# Tuning an antibody against a TusA-related sulfurtransferase

The binder, an antibody Fv, covers a stretch of strands, a neighbouring loop and one side of a helix on a bacterial TusA-related sulfurtransferase. This surface mixes hydrophobic side chains with acidic and basic ones. All structures and binding effects here are computed, so however believable they look, none has been measured.

Target: MAIHYLDMLGEICPHPLHMAQAKMDKLKSGDVLVIESDFSRSVRNLLAWADKQGYKFDVEEVEKGIWQVKITKC

Starting antibody: VH: QVQLQETGGGLVQPGGSMKISCVTSGFTYKNRPMSWVRQSPGKGLEWVAEIIKFISLITTYYAPSVKGRFTVSRDDSQNMVYLQMNNLRAEDTGIYYCAQKLSFKGGMEYWGQGTTVTVSS VL: DIVLTQTPLTLPVSPGQRATISCRASQSLDDFGYIYLNWYQQKPGQPPKLLVHAASKLASGVPARFSGSGSGTDFTLTIHPVEPEDFATYYCQQTTDYPLTFGGGTKLEIK

A model of the two together, with the target as the first chain:
């Protein structure tokens, strides 16, 4: 299991979703992508996409208006 | 307002051990990365170690020069970050700063004042 | 490991002039459209102070006379106009990949 990070602070749709998807496509099964975002719509879109792919995910608001999203490639 | 303060530095012989600490205050979220960075007159700034907590994971990373000898840890109940340094060498001498990053890959926005570690015979 | 090479090592300038400091990375710092290159200022007896993150974004409270630019492997910090309080040592840092690494520093000196 390798852990990869992506900072999306200050980014708005659709660029963040495309970058997250591209990075996930390069990961191996069992790898983890951790994403930080300050735009709730991007977070919702990322989670919806991850769910559609069958990836496992967790999310936490770590500061007001800042989310961390953990996506596991399976 | 975030404030950081290092403590625990001093004189130690080569091969010895020392634990230094970083007290954090004004830190409202426990998931921001915390790093140790050292500085010596001959080497400039050198990143040493980092500890990240996110969701259900705690991960640590080390510079090659210290891996296997140093251990970074945290105690969120006391707002403390620690650096346990074993098998110390002369080249470990320097000022040790703790720093909080903006984000996982962000710059180090908050720094302590540093604590001096001197490894000398 | 990503090596950062700063030039020049020492940069003499007069107040009011432009200072340009270079940082070259041994490999690209681009991570899927994001660039994780930071700049710090350090004065004697003080910890480093973050000036620029993400290659070009000013940290909170940093004057507009500071600017960062660059992509790939070539980055610059520009100070224009240089003020007396700007005489200090400047470091670049990459946070793209572990181990995190700093440049060797550039000392901005009064000419």
């Amino acid at each position: 299991m390798a852990i990869h990070y992506l900072d999306m602070l200050g980014e708005i749709c659709p660029h963040p979703l495309h970058m997250a998807q591209a990075k996930m496509d390069k990961l191996k099964s069992g790898d983890v992508l951790v994403i930080e975002s300050d735009f709730s719509r991007s977070v919702r879109n990322l989670l919806a996409w991850a769910d559609k792919q069958g990836y496992k995910f967790d999310v936490e608001e770590v500061e007001k208006g800042i989310w961390q999203v953990k996506i596991t490639k399976c | 307002q975030v404030q950081l303060q290092e403590t625990g530095g001093g004189l130690v012989q080569p091969g010895g051990s020392m634990k230094i600490s970083c007290v954090t205050s004004g830190f409202t979220y426990k998931n921001r990365p915390m790093s140790w960075v050292r500085q010596s007159p001959g080497k400039g700034l050198e990143w040493v170690a980092e500890i990240i907590k996110f969701i259900s994971l705690i991960t640590t990373y080390y510079a090659p020069s210290v891996k296997g000898r140093f251990t970074v840890s945290r105690d969120d109940s006391q707002n403390m970050v620690y650096l346990q340094m074993n098998n110390l060498r002369a080249e470990d001498t320097g000022i040790y700063y703790c720093a909080q990053k903006l984000s996982f890959k962000g710059g180090m926005e908050y720094w302590g004042q540093g604590t001096t570690v001197t490894v000398s015979s | 490991d990503i090596v950062l090479t700063q030039t020049p090592l020492t940069l003499p300038v007069s107040p009011g002039q432009r200072a340009t400091i270079s940082c070259r990375a041994s490999q690209s710092l681009d991570d899927f459209g994001y660039i994780y290159l930071n700049w710090y200022q350090q004065k004697p007896g003080q910890p480093p102070k973050l000036l620029v993150h993400a290659a070009s974004k000013l940290a909170s409270g940093v004057p507009a006379r500071f600017s960062g630019s660059g992509s790939g492997t070539d980055f610059t910090l520009t100070i224009h106009p240089v003020e007396p309080e700007d005489f200090a040592t400047y470091y670049c840092q990459q946070t793209t990949d572990y181990p995190l690494t700093f440049g060797g520093g550039t000392k901005l000196e009064i000419k």

Binder residues carry H: (heavy chain) or L: (light chain), and target residues have no prefix. Numbering is sequential along each chain. Each mutant is built on and compared with the reference, the best design so far.

## 1. H:G106Y

What happens when a CDR-H3 glycine becomes tyrosine? The predicted effect is negative. H:G106 only grazes D7, and the mutant yields no reliable model of the complex. A large ring may not fit here, or the loop may need glycine's flexibility.

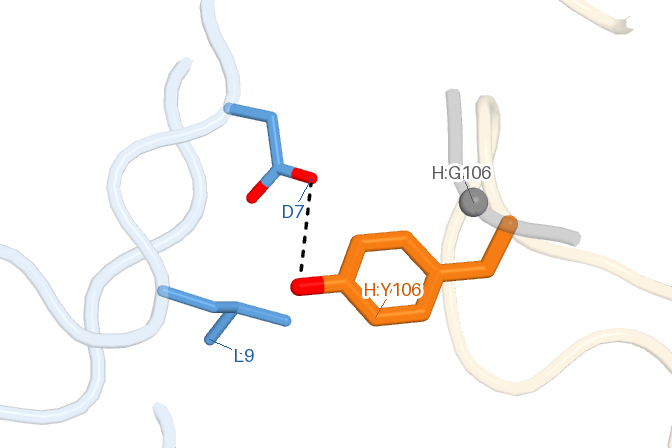
H:G106Y near D7 and L9, with the old side chain gray, the new one orange and target residues blue. These views use one predicted model apiece and draw its polar contacts as dashes; the text counts only contacts that most of the models share.

## 2. H:L57D and L:Y34K

How do new charges in CDR-H2 and CDR-L1 fare? Predicted affinity is higher, and this mutant becomes the reference. H:L57 hardly reaches I3 and K70, whereas aspartate forms a salt bridge with K70. L:Y34 lies against L6, M8, E11 and M19; lysine instead pairs with E11 and hydrogen-bonds to the L9 backbone. Both charges meet opposite partners, a plausible source of the gain, though their shares cannot be separated.

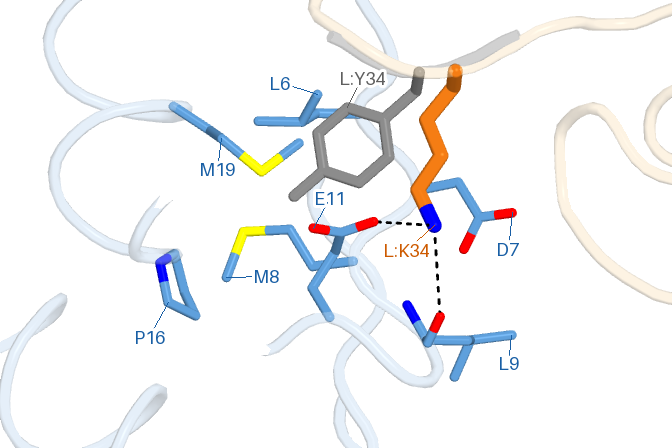
L:Y34K with L6, D7, M8, L9, E11, P16 and M19.

## 3. H:D57S and H:S103D

What if CDR-H2 loses an aspartate and CDR-H3 gains one? The pair is predicted to be strongly deleterious. H:S57 replaces the K70 salt bridge with a hydrogen bond. Position H:103, previously in faint contact, now holds a negative charge beside D7 and E36. Repulsion and the lost bridge may both contribute.

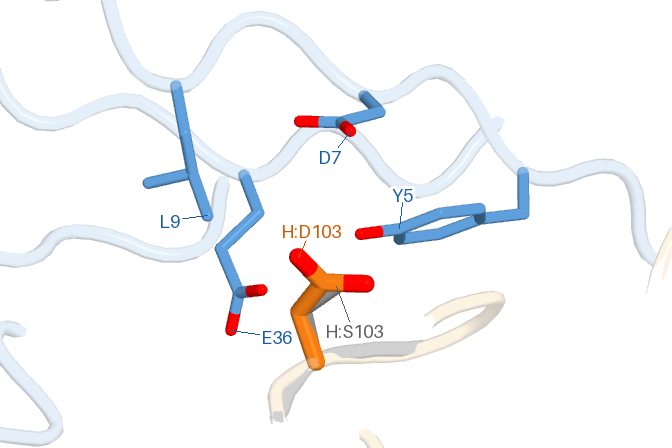
H:S103D with Y5, D7, L9 and E36.

## 4. L:D31E

Does the length of this CDR-L1 acid matter? The substitution is predicted to be neutral, and the reference stays. Either acid bridges to K23 on the helix. Nearby, L:F32 trades K26 for L6 and M19, while H:I55 loses contact with V59 and the E60 hydrogen bond.

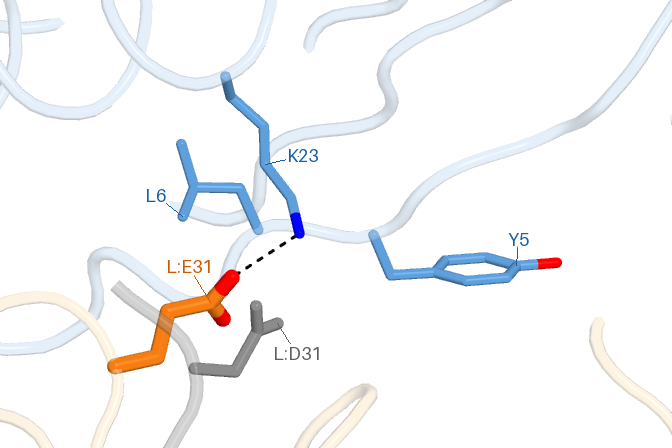
L:D31E with Y5, L6 and K23.

## 5. H:D57L and L:K34N

What follows when both introduced charges are replaced? The mutant comes out behind in the prediction. H:L57 rests on I3 instead of pairing with K70, and L:N34 merely brushes D7, losing the bonds to E11 and L9. This supports the value of the two charged residues together.

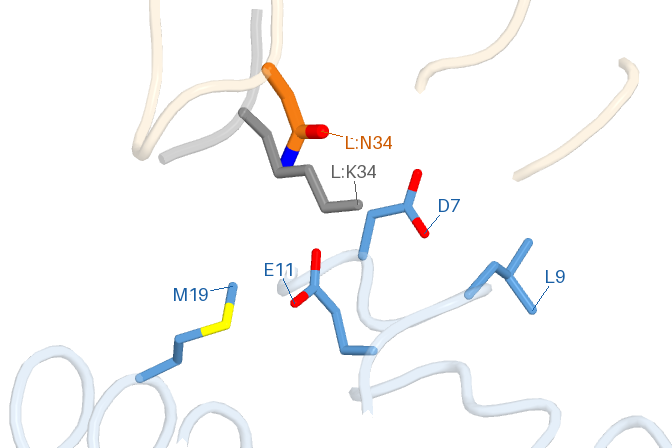
L:K34N with D7, L9, E11 and M19.

## 6. H:I52S and H:F54L

How does CDR-H2 respond to two smaller side chains? Predicted affinity is lower. H:I52 sits against Y5, but serine makes no lasting contact, and H:Y61 also stops packing there. H:L54 keeps V34 and exchanges I3 and K70 for Q68. Reduced cover of Y5 is a possible cause, although neither substitution is tested alone.

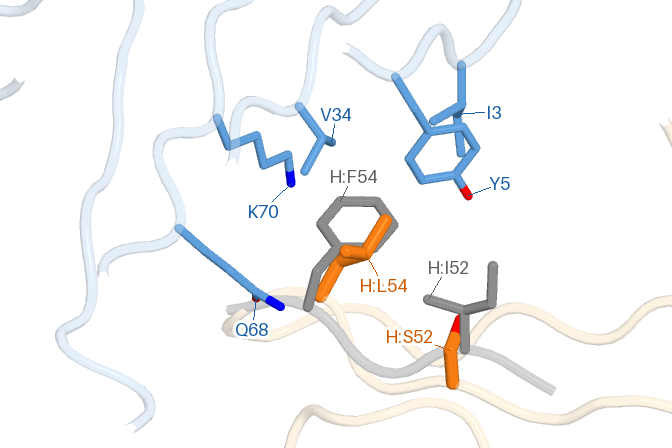
H:F54L and H:I52S with I3, Y5, V34, Q68 and K70.

## 7. H:F27E and L:D31E

What do glutamates in CDR-H1 and CDR-L1 do together? They are predicted to be beneficial, and both enter the reference. H:F27 touches E63, while its replacement has no stable partner. L:E31 keeps the K23 bridge, and L:Y36 gains a hydrogen bond to D7. Since L:D31E alone is neutral, H:F27E or the combination probably matters, but the contacts offer no clear mechanism.

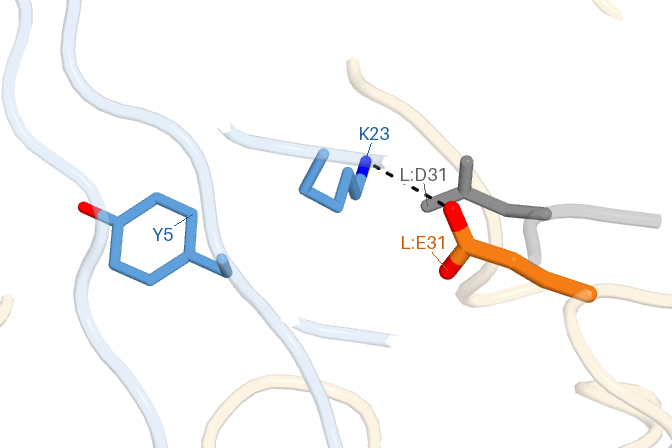
L:D31E with Y5 and K23.

## 8. H:F104Y

What does a hydroxyl on this CDR-H3 ring do? The predicted effect is strongly negative. Both rings nestle among Y5, V34, E36 and Q68. Tyrosine adds a hydrogen bond to Q68, but its backbone bond to E36 disappears, as does the bond from L:Y36 to D7. The site may be too snug for the extra atom.

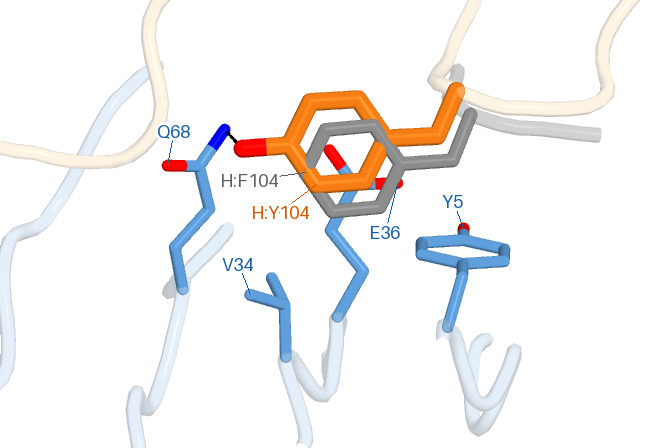
H:F104Y with Y5, V34, E36 and Q68.

## 9. H:I55V and L:K34R

How do two conservative swaps in CDR-H2 and CDR-L1 perform? Predicted affinity is much lower. Valine keeps D58 and the backbone bond to E60 but loses isoleucine's packing against V59, E60 and K70. Arginine preserves lysine's bridges to D7 and E11 and adds a bond to the D7 backbone. Thinner packing at H:55 could explain the drop, though arginine's bulk may also count.

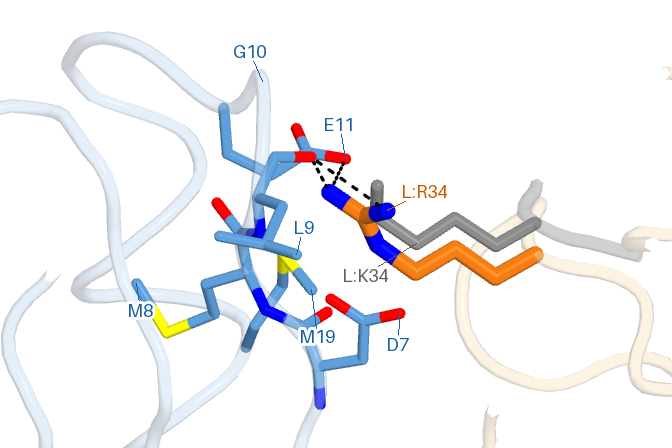
L:K34R with D7, M8, L9, G10, E11 and M19.

## 10. H:S103G and H:F104R

What about glycine and arginine side by side in CDR-H3? This mutant comes out far behind in the prediction. H:103 makes little contact either way. Arginine retains Y5 but gives up the ring's packing on V34, E36 and Q68, with no salt bridge in return. That loss is a likely cause, though glycine may also loosen the loop.

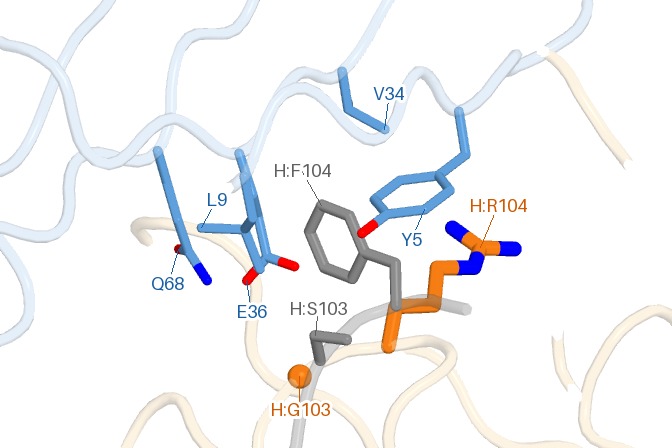
H:F104R and H:S103G with Y5, L9, V34, E36 and Q68.

## 11. L:K34F

How does an aromatic ring compare with this CDR-L1 lysine? The swap is predicted to be harmless, with no clear gain, so lysine stays. Phenylalanine forfeits the D7 and E11 bridges and the L9 bond, and leans on E11 and M19 instead. Hydrophobic contact may compensate for charge, although heavy-chain contacts shift too.

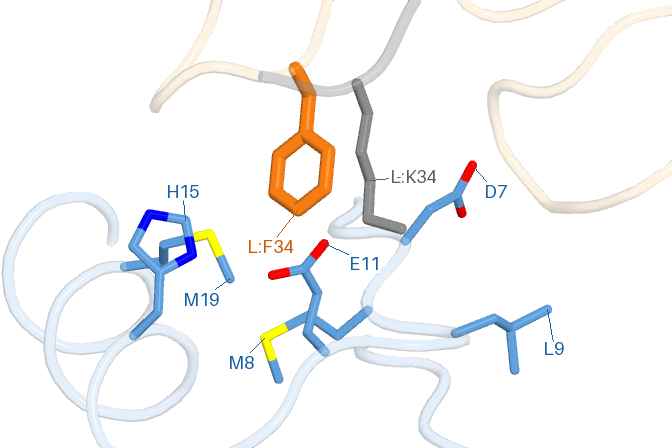
L:K34F with D7, M8, L9, E11, H15 and M19.

## 12. H:I55L

Does side-chain branching matter in CDR-H2? Leucine is predicted to be harmful. Both isomers contact D58, V59, E60 and K70 and keep the backbone bond to E60. Only the distant bond from L:Y36 to D7 is lost, so the contacts leave this result largely unexplained.

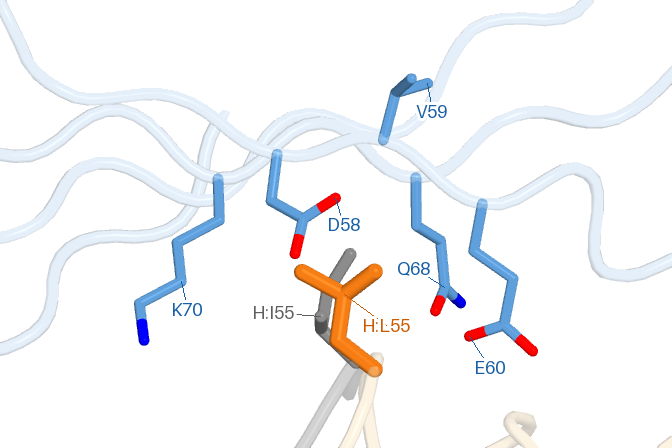
H:I55L with D58, V59, E60, Q68 and K70.

## 13. H:F54I

What happens when isoleucine replaces the CDR-H2 phenylalanine? The predicted effect is positive, and the reference takes on H:I54. The ring touches I3, V34 and K70, whereas isoleucine settles on Y5 and V34. The backbones of H:N31 and H:I55 gain hydrogen bonds to Q68, suggesting that the compact side chain lets the loops sit better against the strands.

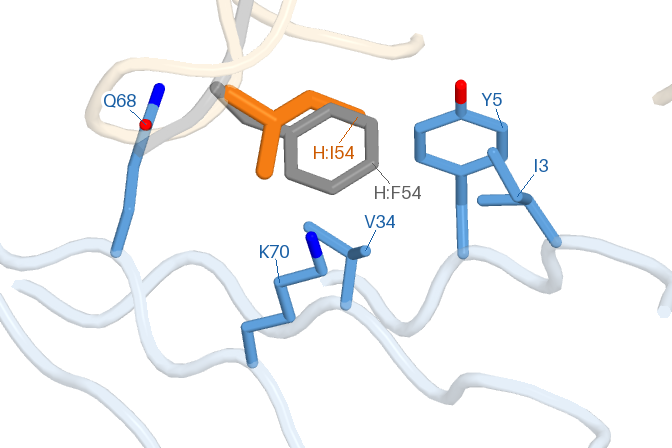
H:F54I with I3, Y5, V34, Q68 and K70.

## 14. L:K34T

What does threonine do at this CDR-L1 position? Predicted affinity is far lower. Lysine reaches D7, L9 and E11, but threonine holds no consistent contact, and several heavy-chain contacts also vanish. Set beside the tolerated phenylalanine, this suggests that reach matters here, and charge is only one way to use it.

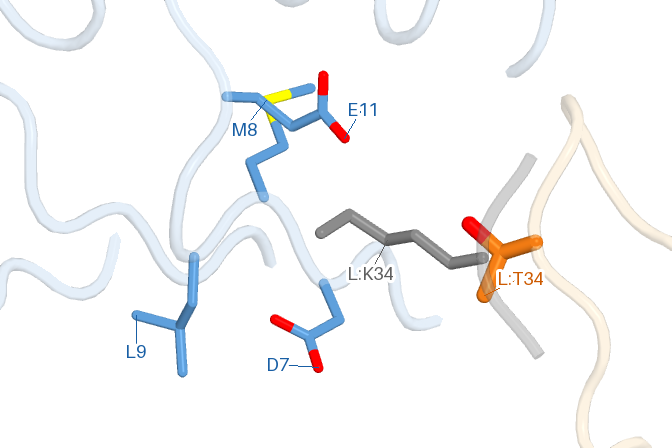
L:K34T with D7, M8, L9 and E11.

## 15. H:I55H and H:D57T

How do histidine and threonine fare in CDR-H2? Together they are predicted to be deleterious. Histidine keeps isoleucine's packing partners and adds a hydrogen bond to D58, while threonine reduces the K70 salt bridge to a hydrogen bond. H:N31 also lets go of Q68. The new bond apparently fails to offset these losses.

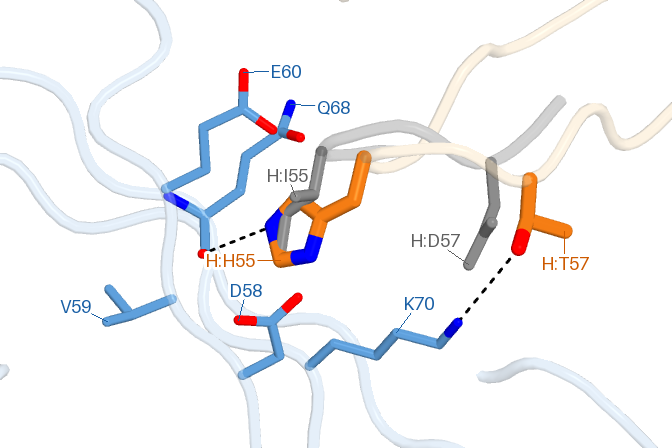
H:I55H and H:D57T with D58, V59, E60, Q68 and K70.

## What this target wants

The best design is mutant 13, carrying H:F27E, H:F54I, H:L57D, L:D31E and L:Y34K. Its predicted affinity is far higher than the starting antibody's, and its interface is modelled with confidence.

Final antibody: VH: QVQLQETGGGLVQPGGSMKISCVTSGETYKNRPMSWVRQSPGKGLEWVAEIIKIISDITTYYAPSVKGRFTVSRDDSQNMVYLQMNNLRAEDTGIYYCAQKLSFKGGMEYWGQGTTVTVSS VL: DIVLTQTPLTLPVSPGQRATISCRASQSLDEFGKIYLNWYQQKPGQPPKLLVHAASKLASGVPARFSGSGSGTDFTLTIHPVEPEDFATYYCQQTTDYPLTFGGGTKLEIK

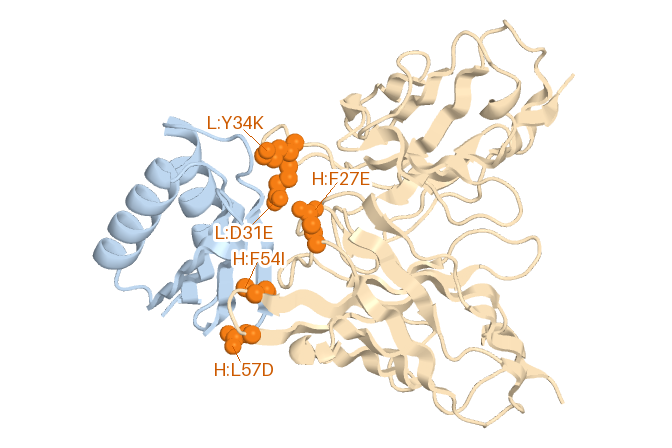
The final complex, with the target pale blue, the binder pale orange and side chains that differ from the start as orange spheres.

On the strands, the predictions favor closely fitted hydrophobic side chains: H:F104 and H:I54 over Y5 and V34, H:I52 beside Y5, and H:I55 along D58 to E60. Around them, they favor complementary charges, with H:D57 facing K70 and either acid at L:31 facing K23. L:34 appears to need reach, supplied by lysine pairing with E11 or phenylalanine packing on M19. H:E27 belongs to the favored design, though its role is unclear.

The predictions argue against tyrosine at H:104 or H:106, leucine at H:55 and a short polar residue at L:34. Less certainly, since these come only from paired substitutions, they disfavor an acid at H:103, arginine at H:104 and removing the charge at H:57. Even a conservative swap or an added hydrogen bond can accompany lower predicted affinity on this surface.